Side-chain swaps in a nanobody against a Lactobacillus DUF2087 protein

The target was a DUF2087 domain-containing protein from Lactobacillus, or possibly one domain of it: MRYIDADGVVKVWPGKAKNRLLILKYLATKFEPTKKYSEQEVNLTLMHFVSDYVTRRRDLIENHFLNRTDDGRIYWLNEANRVKD

The starting nanobody, numbered sequentially like the target, was: EVQLVESGGGVVQPGGSLRLSCAASGFTFKNRLMSWVRQAPGKGPEWVSSINTYDGNTLYADSVKGRFTISRDNSKNTLYLQMNSLRPEDTALYYCARDLTLSELENFDYSSQGTLVTVSS

Co-folded model of the target and the binder:
């Protein structure tokens, strides 16, 4: 994908929503399906692949790639999007 | 071979400051996410801070945010941790790490000696 360099780092945040969802799907692949994460653990995971990890974490929640508790203490991968493939 | 050598530790009073250094060799330093990890006596390893290679973005554990500053000098292959307003609970062996992930933290490879920071009156 042209938005991602050879090291797997997202270099470009696309202008079109379709392409943004592809980037978010890519980032979601970095999370293990059965693991629960603290907010810090989500940030550290994303930091390997994006500079703007706080915004991308919110995007992952808002676009239903990740779930979280109301208090933000626990995050986990939303398996529903994987089953639809 | 990959080598990471920490230095700059010492004994300091509460409220004091120290600057840690980590000299890196055997890999392309500028391309790697770098981190500080510490281990207090009787505790497991604790992530302290990380710095990205791109844009210089930093992340800090809540326990050190606002007091510690991570930085790097890619021309010298050196990672730094500026520690201000030190507290007794900051007493630990401090290690630097390359490409630290959560899995690596759980099974942290203590391949270096670290540098000891002791905060006591």
């Amino acid at each position: 994908m042209r938005y991602i360099d050879a090291d797997g780092v997202v270099k470009v945040w696309p202008g079109k929503a379709k392409n943004r969802l592809l980037i978010l799907k890519y980032l979601a692949t970095k999370f293990e399906p059965t693991k629960k994460y603290s907010e810090q653990e989500v940030n550290l995971t994303l930091m390997h692949f994006v500079s703007d990890y706080v915004t991308r974490r919110r995007d992952l929640i808002e676009n239903h790639f990740l779930n979280r508790t109301d208090d933000g203490r626990i995050y986990w991968l939303n398996e529903a999007n994987r089953v639809k493939d | 071979e990959v080598q990471l050598v920490e230095s700059g530790g010492g004994v300091v009073q509460p409220g004091g400051s120290l600057r840690l250094s980590c000299a890196a060799s055997g890999f392309t330093f500028k391309n790697r996410l770098m981190s500080w990890v510490r281990q207090a006596p009787g505790k497991g390893p604790e992530w302290v801070s990380s710095i990205n290679t791109y844009d210089g973005n930093t992340l800090y554990a809540d326990s050190v945010k606002g007091r510690f500053t991570i930085s790097r000098d890619n021309s010298k292959n050196t990672l730094y941790l500026q520690m201000n307003s030190l507290r007794p609970e900051d007493t630990a062996l401090y290690y630097c790490a390359r490409d630290l992930t959560l899995s690596e933290l759980e099974n942290f490879d203590y391949s270096s000696q670290g540098t000891l920071v002791t905060v006591s009156s």

All structures and effects described here were computed, and binding was never measured.

Trial 1 made the swaps Y54R, N57T and L100F in the nanobody, and predicted affinity stayed about the same. Position 54 lost contact with target V9, and position 57 traded a hydrogen bond to the target's S51 backbone for packing on M47 and Y53. F100 kept the backbone hydrogen bond to target H48 and added contact with L44. Gains and losses may have cancelled. The starting design remained the template, the best design so far.

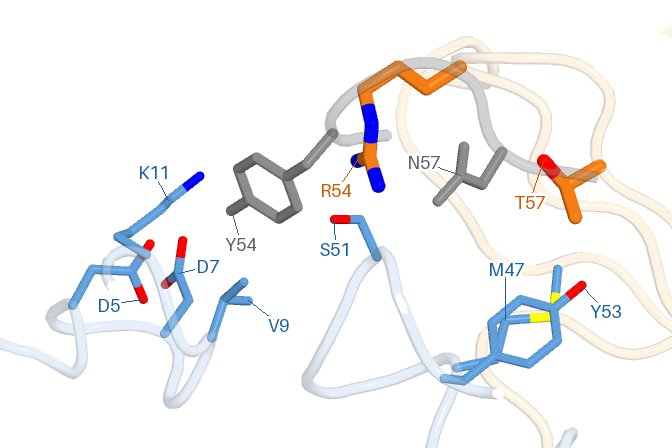
N57T and Y54R are shown with old side chains in gray, new ones in orange and target residues, including V9, M47, S51 and Y53, in blue. Only one of the repeated predictions is pictured each time, with dashes for its possible hydrogen bonds; the description keeps to bonds found in a majority of the models.

Trial 2, T58K, also left expected affinity essentially unchanged. Threonine had only grazed target M47 and Y53, while lysine hydrogen-bonded to Y53 through its backbone, a bond that made no direct use of the new charge. The swap was not kept.

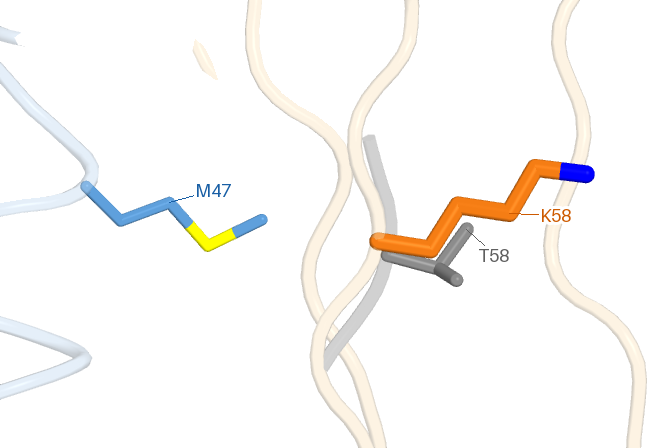
T58K is shown beside target M47.

Trial 3 combined N31R and T53R, and the variant was predicted to bind more tightly. Neither original residue had touched the target consistently. R31 formed a salt bridge with target D7, R53 brushed D7, V9 and H48, and the backbone of nanobody Y60 gained a hydrogen bond to target Q40. Long, positive side chains plausibly suited the acidic loop carrying D7. This design became the template.

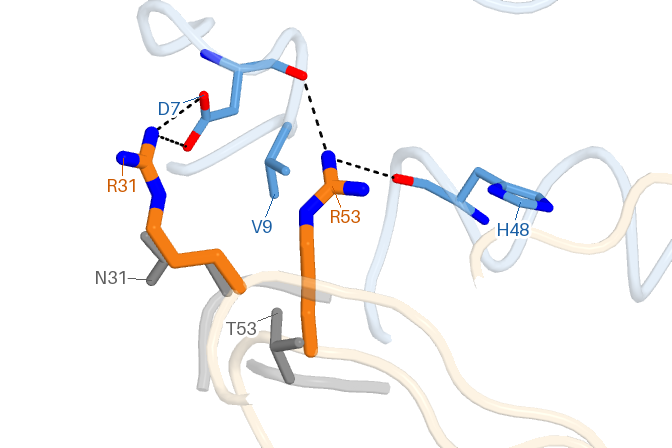
T53R and N31R are shown with target D7, V9 and H48.

In trial 4, Y54L and N57H were expected to reduce affinity. Leucine still packed on target V9, but lost the tyrosine's packing on S51 and its hydrogen bonds to the V50 and S51 backbone. H57 preserved the asparagine's bond to target S51, while nanobody Y60 lost its bond to Q40. The uncompensated losses may have mattered, though neither swap was isolated. Both were dropped.

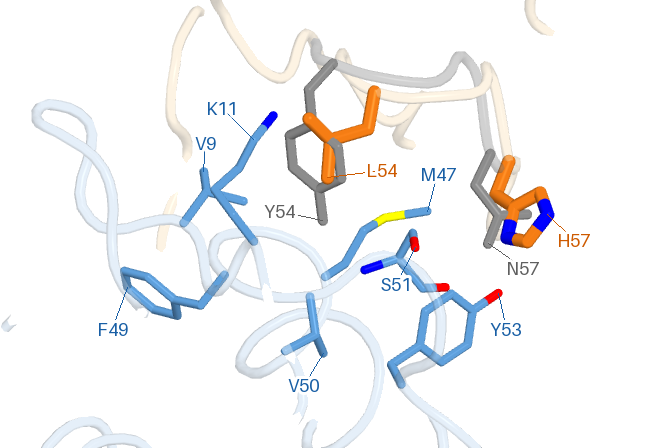
Y54L and N57H appear with target residues including V9, V50 and S51.

Trial 5 tested L33T, giving weaker predicted binding. Threonine still contacted target M47 and H48, and nanobody L102 gained contact with K35, but nanobody N57 lost its bond to S51 and L59 its packing on Y53. A shorter, more polar residue probably seated the nanobody less well against the methionine. The template kept L33.

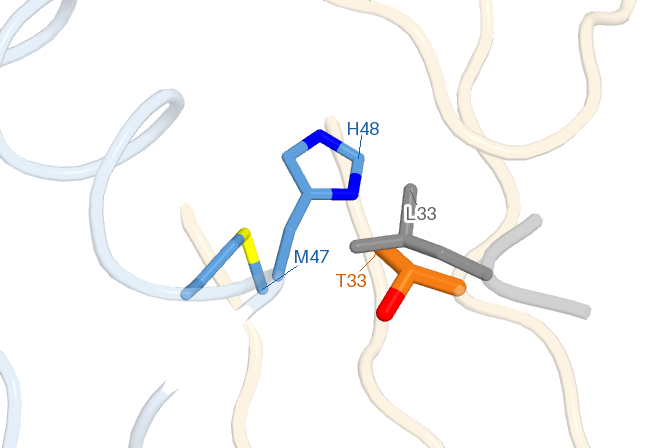
L33T is shown against target M47 and H48.

Trial 6 introduced N52M, L59S and L102R, with little change in predicted affinity. M52 extended its packing from target M47 to V50 and S51, whereas the small S59 gave up N43 and L44. R102 left target L44 but gained contacts including a salt bridge with E41. New polar interactions may only have offset lost helix packing, and the template stood.

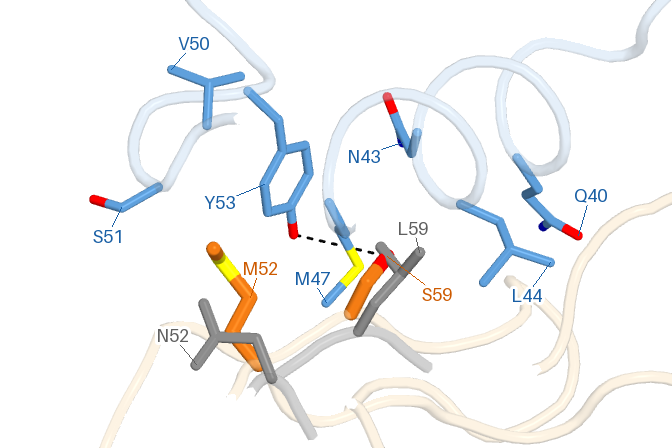
L59S and N52M appear with target residues including N43, L44, M47 and S51.

With L33H and Y54V, the trial 7 variant was predicted to bind far more weakly. L33 had packed on target M47 and H48, and Y54 had engaged V9, V50 and S51. The variant could not be placed reliably, so there were no new contacts to explain the drop. It was discarded.

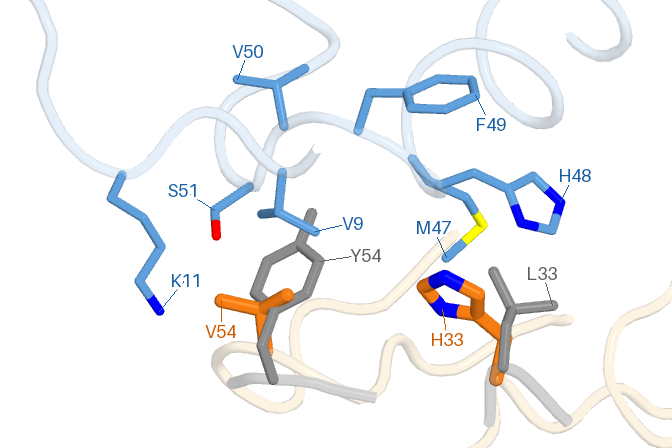
Y54V and L33H are shown with target residues including V9, M47, H48 and S51.

Trial 8, D99Y, was expected to reduce affinity and was not kept. Aspartate had only brushed target H48, and tyrosine found no lasting partner. These contacts did not explain the result.

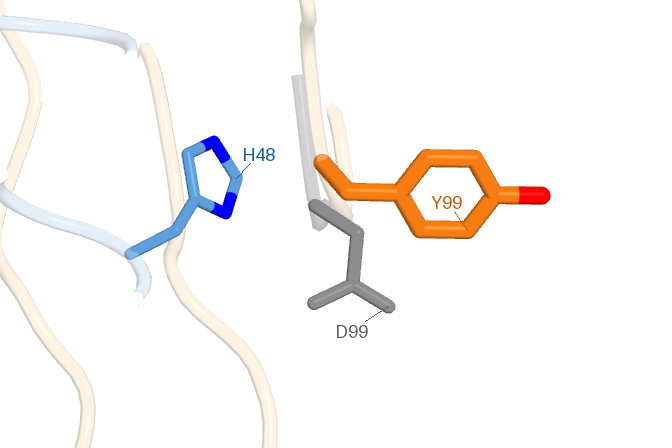
D99Y is shown near target H48.

Trial 9, D55S, was expected to enhance affinity. Serine gave up the aspartate's hydrogen bond to target S51, but nanobody R32 and R53 gained salt bridges with target D7 and D5, respectively, and nanobody N52 bonded to the M47 backbone. Removing a negative charge may have freed the nearby arginines to engage the acidic loop, so a swap can act through its neighbours. This variant became the template.

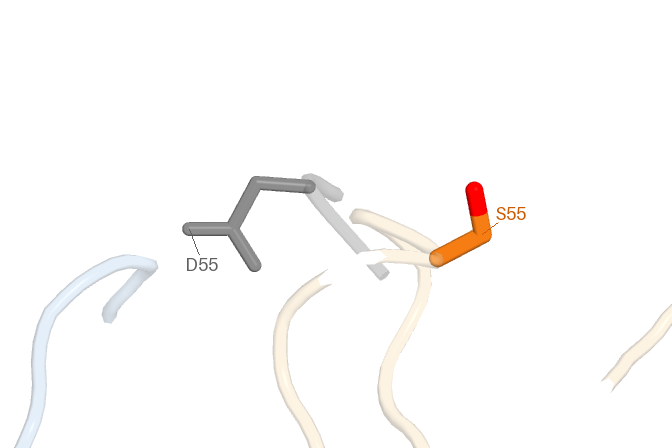
D55S is shown with the old nanobody laid onto the new pose and no target residue near enough to draw.

Trial 10 combined L33E, N52P and L59T, and predicted affinity fell sharply. All three original residues had contacted target M47, with L59 also covering Q40, N43, L44 and Y53. No trustworthy pose emerged. Charge against a nonpolar patch, proline's backbone constraint or the shorter residue at 59 could each have contributed. None was retained.

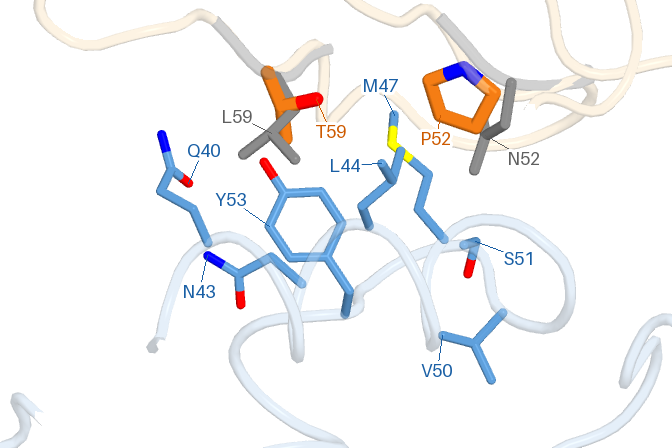
L59T and N52P are shown on the earlier design's pose, with target residues including Q40, L44, M47 and Y53.

In trial 11, N57A alone was predicted to weaken binding. Asparagine had packed on target S51, whereas alanine scarcely reached S51 or M47. Nanobody R53 gained a hydrogen bond to the target's H48 backbone, but both R53 and R32 lost their salt bridges to the acidic loop, suggesting an unfavorable shift in seating. The template was unchanged.

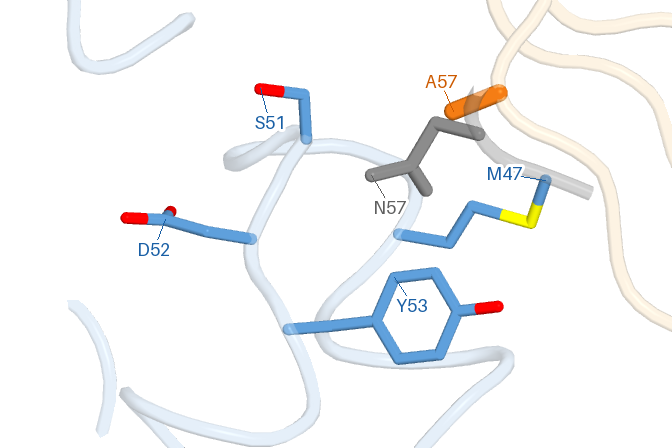
N57A appears with target M47, S51, D52 and Y53.

Trial 12 made R31N, R53T and L100F, which together were expected to reduce affinity. Reverting the arginines removed their salt bridges with target D5 and D7, and nanobody R32 lost its bridge too. F100 again added packing on target L44. Since it had been tolerated in trial 1, lost charge pairing was the likelier cause. The template stayed as it was.

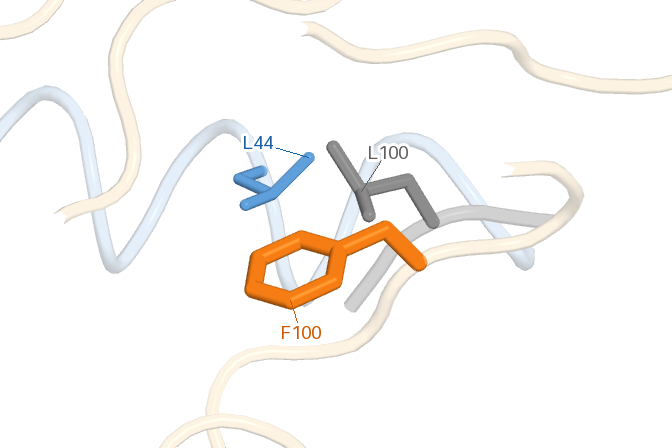
L100F is shown beside target L44.

For trial 13, R31Y, L33Y and L102N gave much weaker predicted binding. The original residues had supplied a salt bridge to target D7 and packing on M47, H48, E41 and L44. The new pose was too uncertain to interpret, though lost charge or crowding at 33 were possible causes. The variant was set aside.

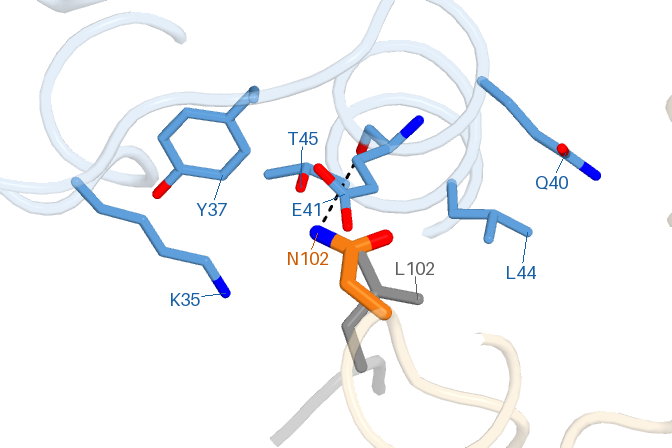
L102N appears with target residues including K35, E41 and L44.

Trial 14 paired S50M with L102V, and the design was predicted to bind more weakly. M50 packed on target L44 as well as M47, V102 added K35 to the leucine's E41 and L44, and nanobody S103 hydrogen-bonded to target E32. These gains left the decline unexplained, and neither swap was kept.

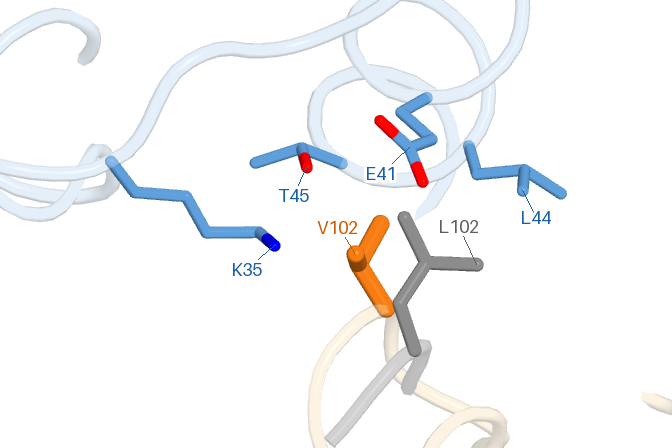
L102V is shown with target K35, E41, L44 and T45.

Trial 15 brought together Y54D, N57A and E106K, which were expected to enhance affinity greatly. D54 only grazed target S51, where tyrosine had packed, and position 106 still had no steady contact. A57 now nestled against target M47, S51 and Y53. Nanobody L33 gained packing on target L44, N52 gained a hydrogen bond to S51 while losing one to M47, and R32 lost its bridge to D7. Because N57A alone had been unfavorable, its effect apparently depended on its companions, perhaps with a smaller residue at 54 allowing a closer fit. All three swaps entered the template.

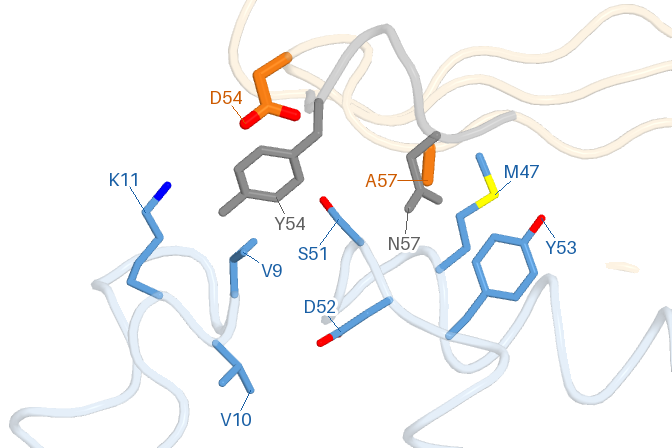
N57A and Y54D appear with target residues including K11, M47, S51 and Y53.

Trial 16 tried S50R, and predicted affinity declined. Arginine kept the serine's contact with target M47 and hydrogen-bonded to H48 and the L44 backbone, but nanobody L33 lost its packing on L44 and L59 on Q40. Methionine here had also accompanied a decline, suggesting little room for bulk. Serine stayed.

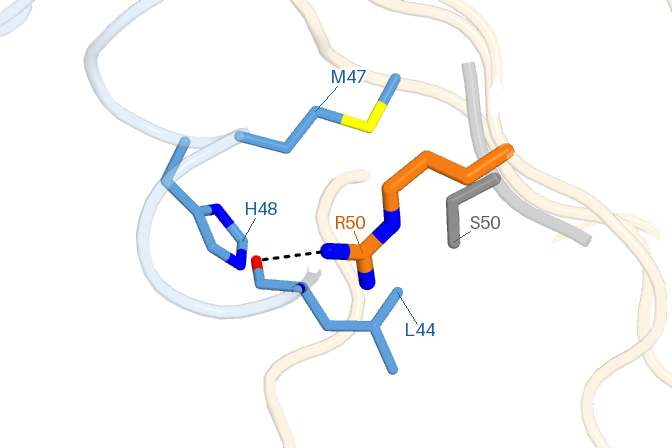
S50R is shown against target L44, M47 and H48.

In trial 17, R53N and S103Y were expected to reduce affinity. N53 lost the salt bridges to target D5 and D7 and barely reached V9, while Y103 packed on K35, which serine had only brushed. Nanobody S50 also lost contact with target M47. The lost bridges probably outweighed both the new packing and any relief of repulsion between R53 and target K11. Neither swap was kept.

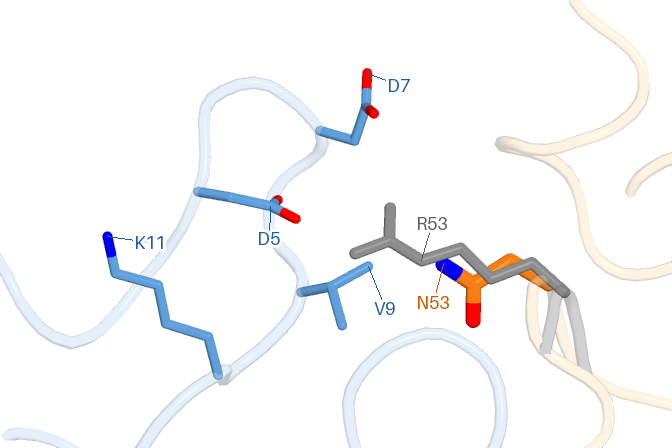
R53N is shown with target D5, D7, V9 and K11.

The best design came from trial 15. It carried N31R, T53R, Y54D, D55S, N57A and E106K, had a confidently modelled interface, and was predicted to bind far more tightly than the start: EVQLVESGGGVVQPGGSLRLSCAASGFTFKRRLMSWVRQAPGKGPEWVSSINRDSGATLYADSVKGRFTISRDNSKNTLYLQMNSLRPEDTALYYCARDLTLSELKNFDYSSQGTLVTVSS

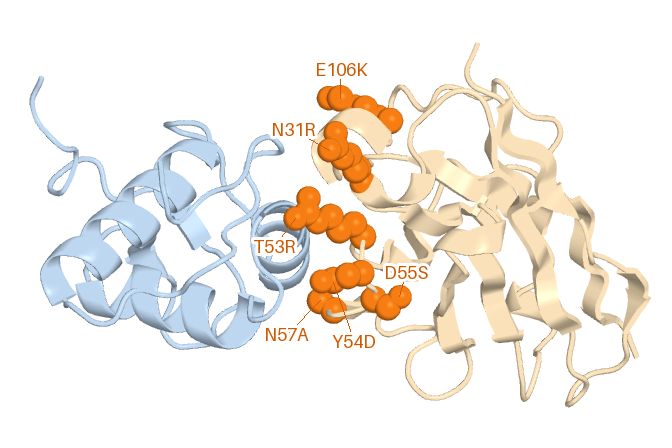
The whole final complex shows the target in pale blue, the nanobody in pale orange and the side chains changed from the start as orange spheres.

The predictions favored positive charge facing the target's D5 and D7 loop, supplied by nanobody arginines at 31 and 53, with neutral serine rather than aspartate at 55. Around target L44 and M47, they favored moderately sized nonpolar side chains, notably the leucines at 33, 59 and 102, beside a small residue at 50. Backbone hydrogen bonds from nanobody T58, Y60 and L100 to target Y53, Q40 and H48 framed that patch. Alanine at 57 was favored only together with D54 and K106.

The predictions argued against removing the arginines, enlarging position 50, placing tyrosine at 99 and especially replacing L33, since every variant that did so fared worse. Extra contacts alone were a poor guide to predicted affinity.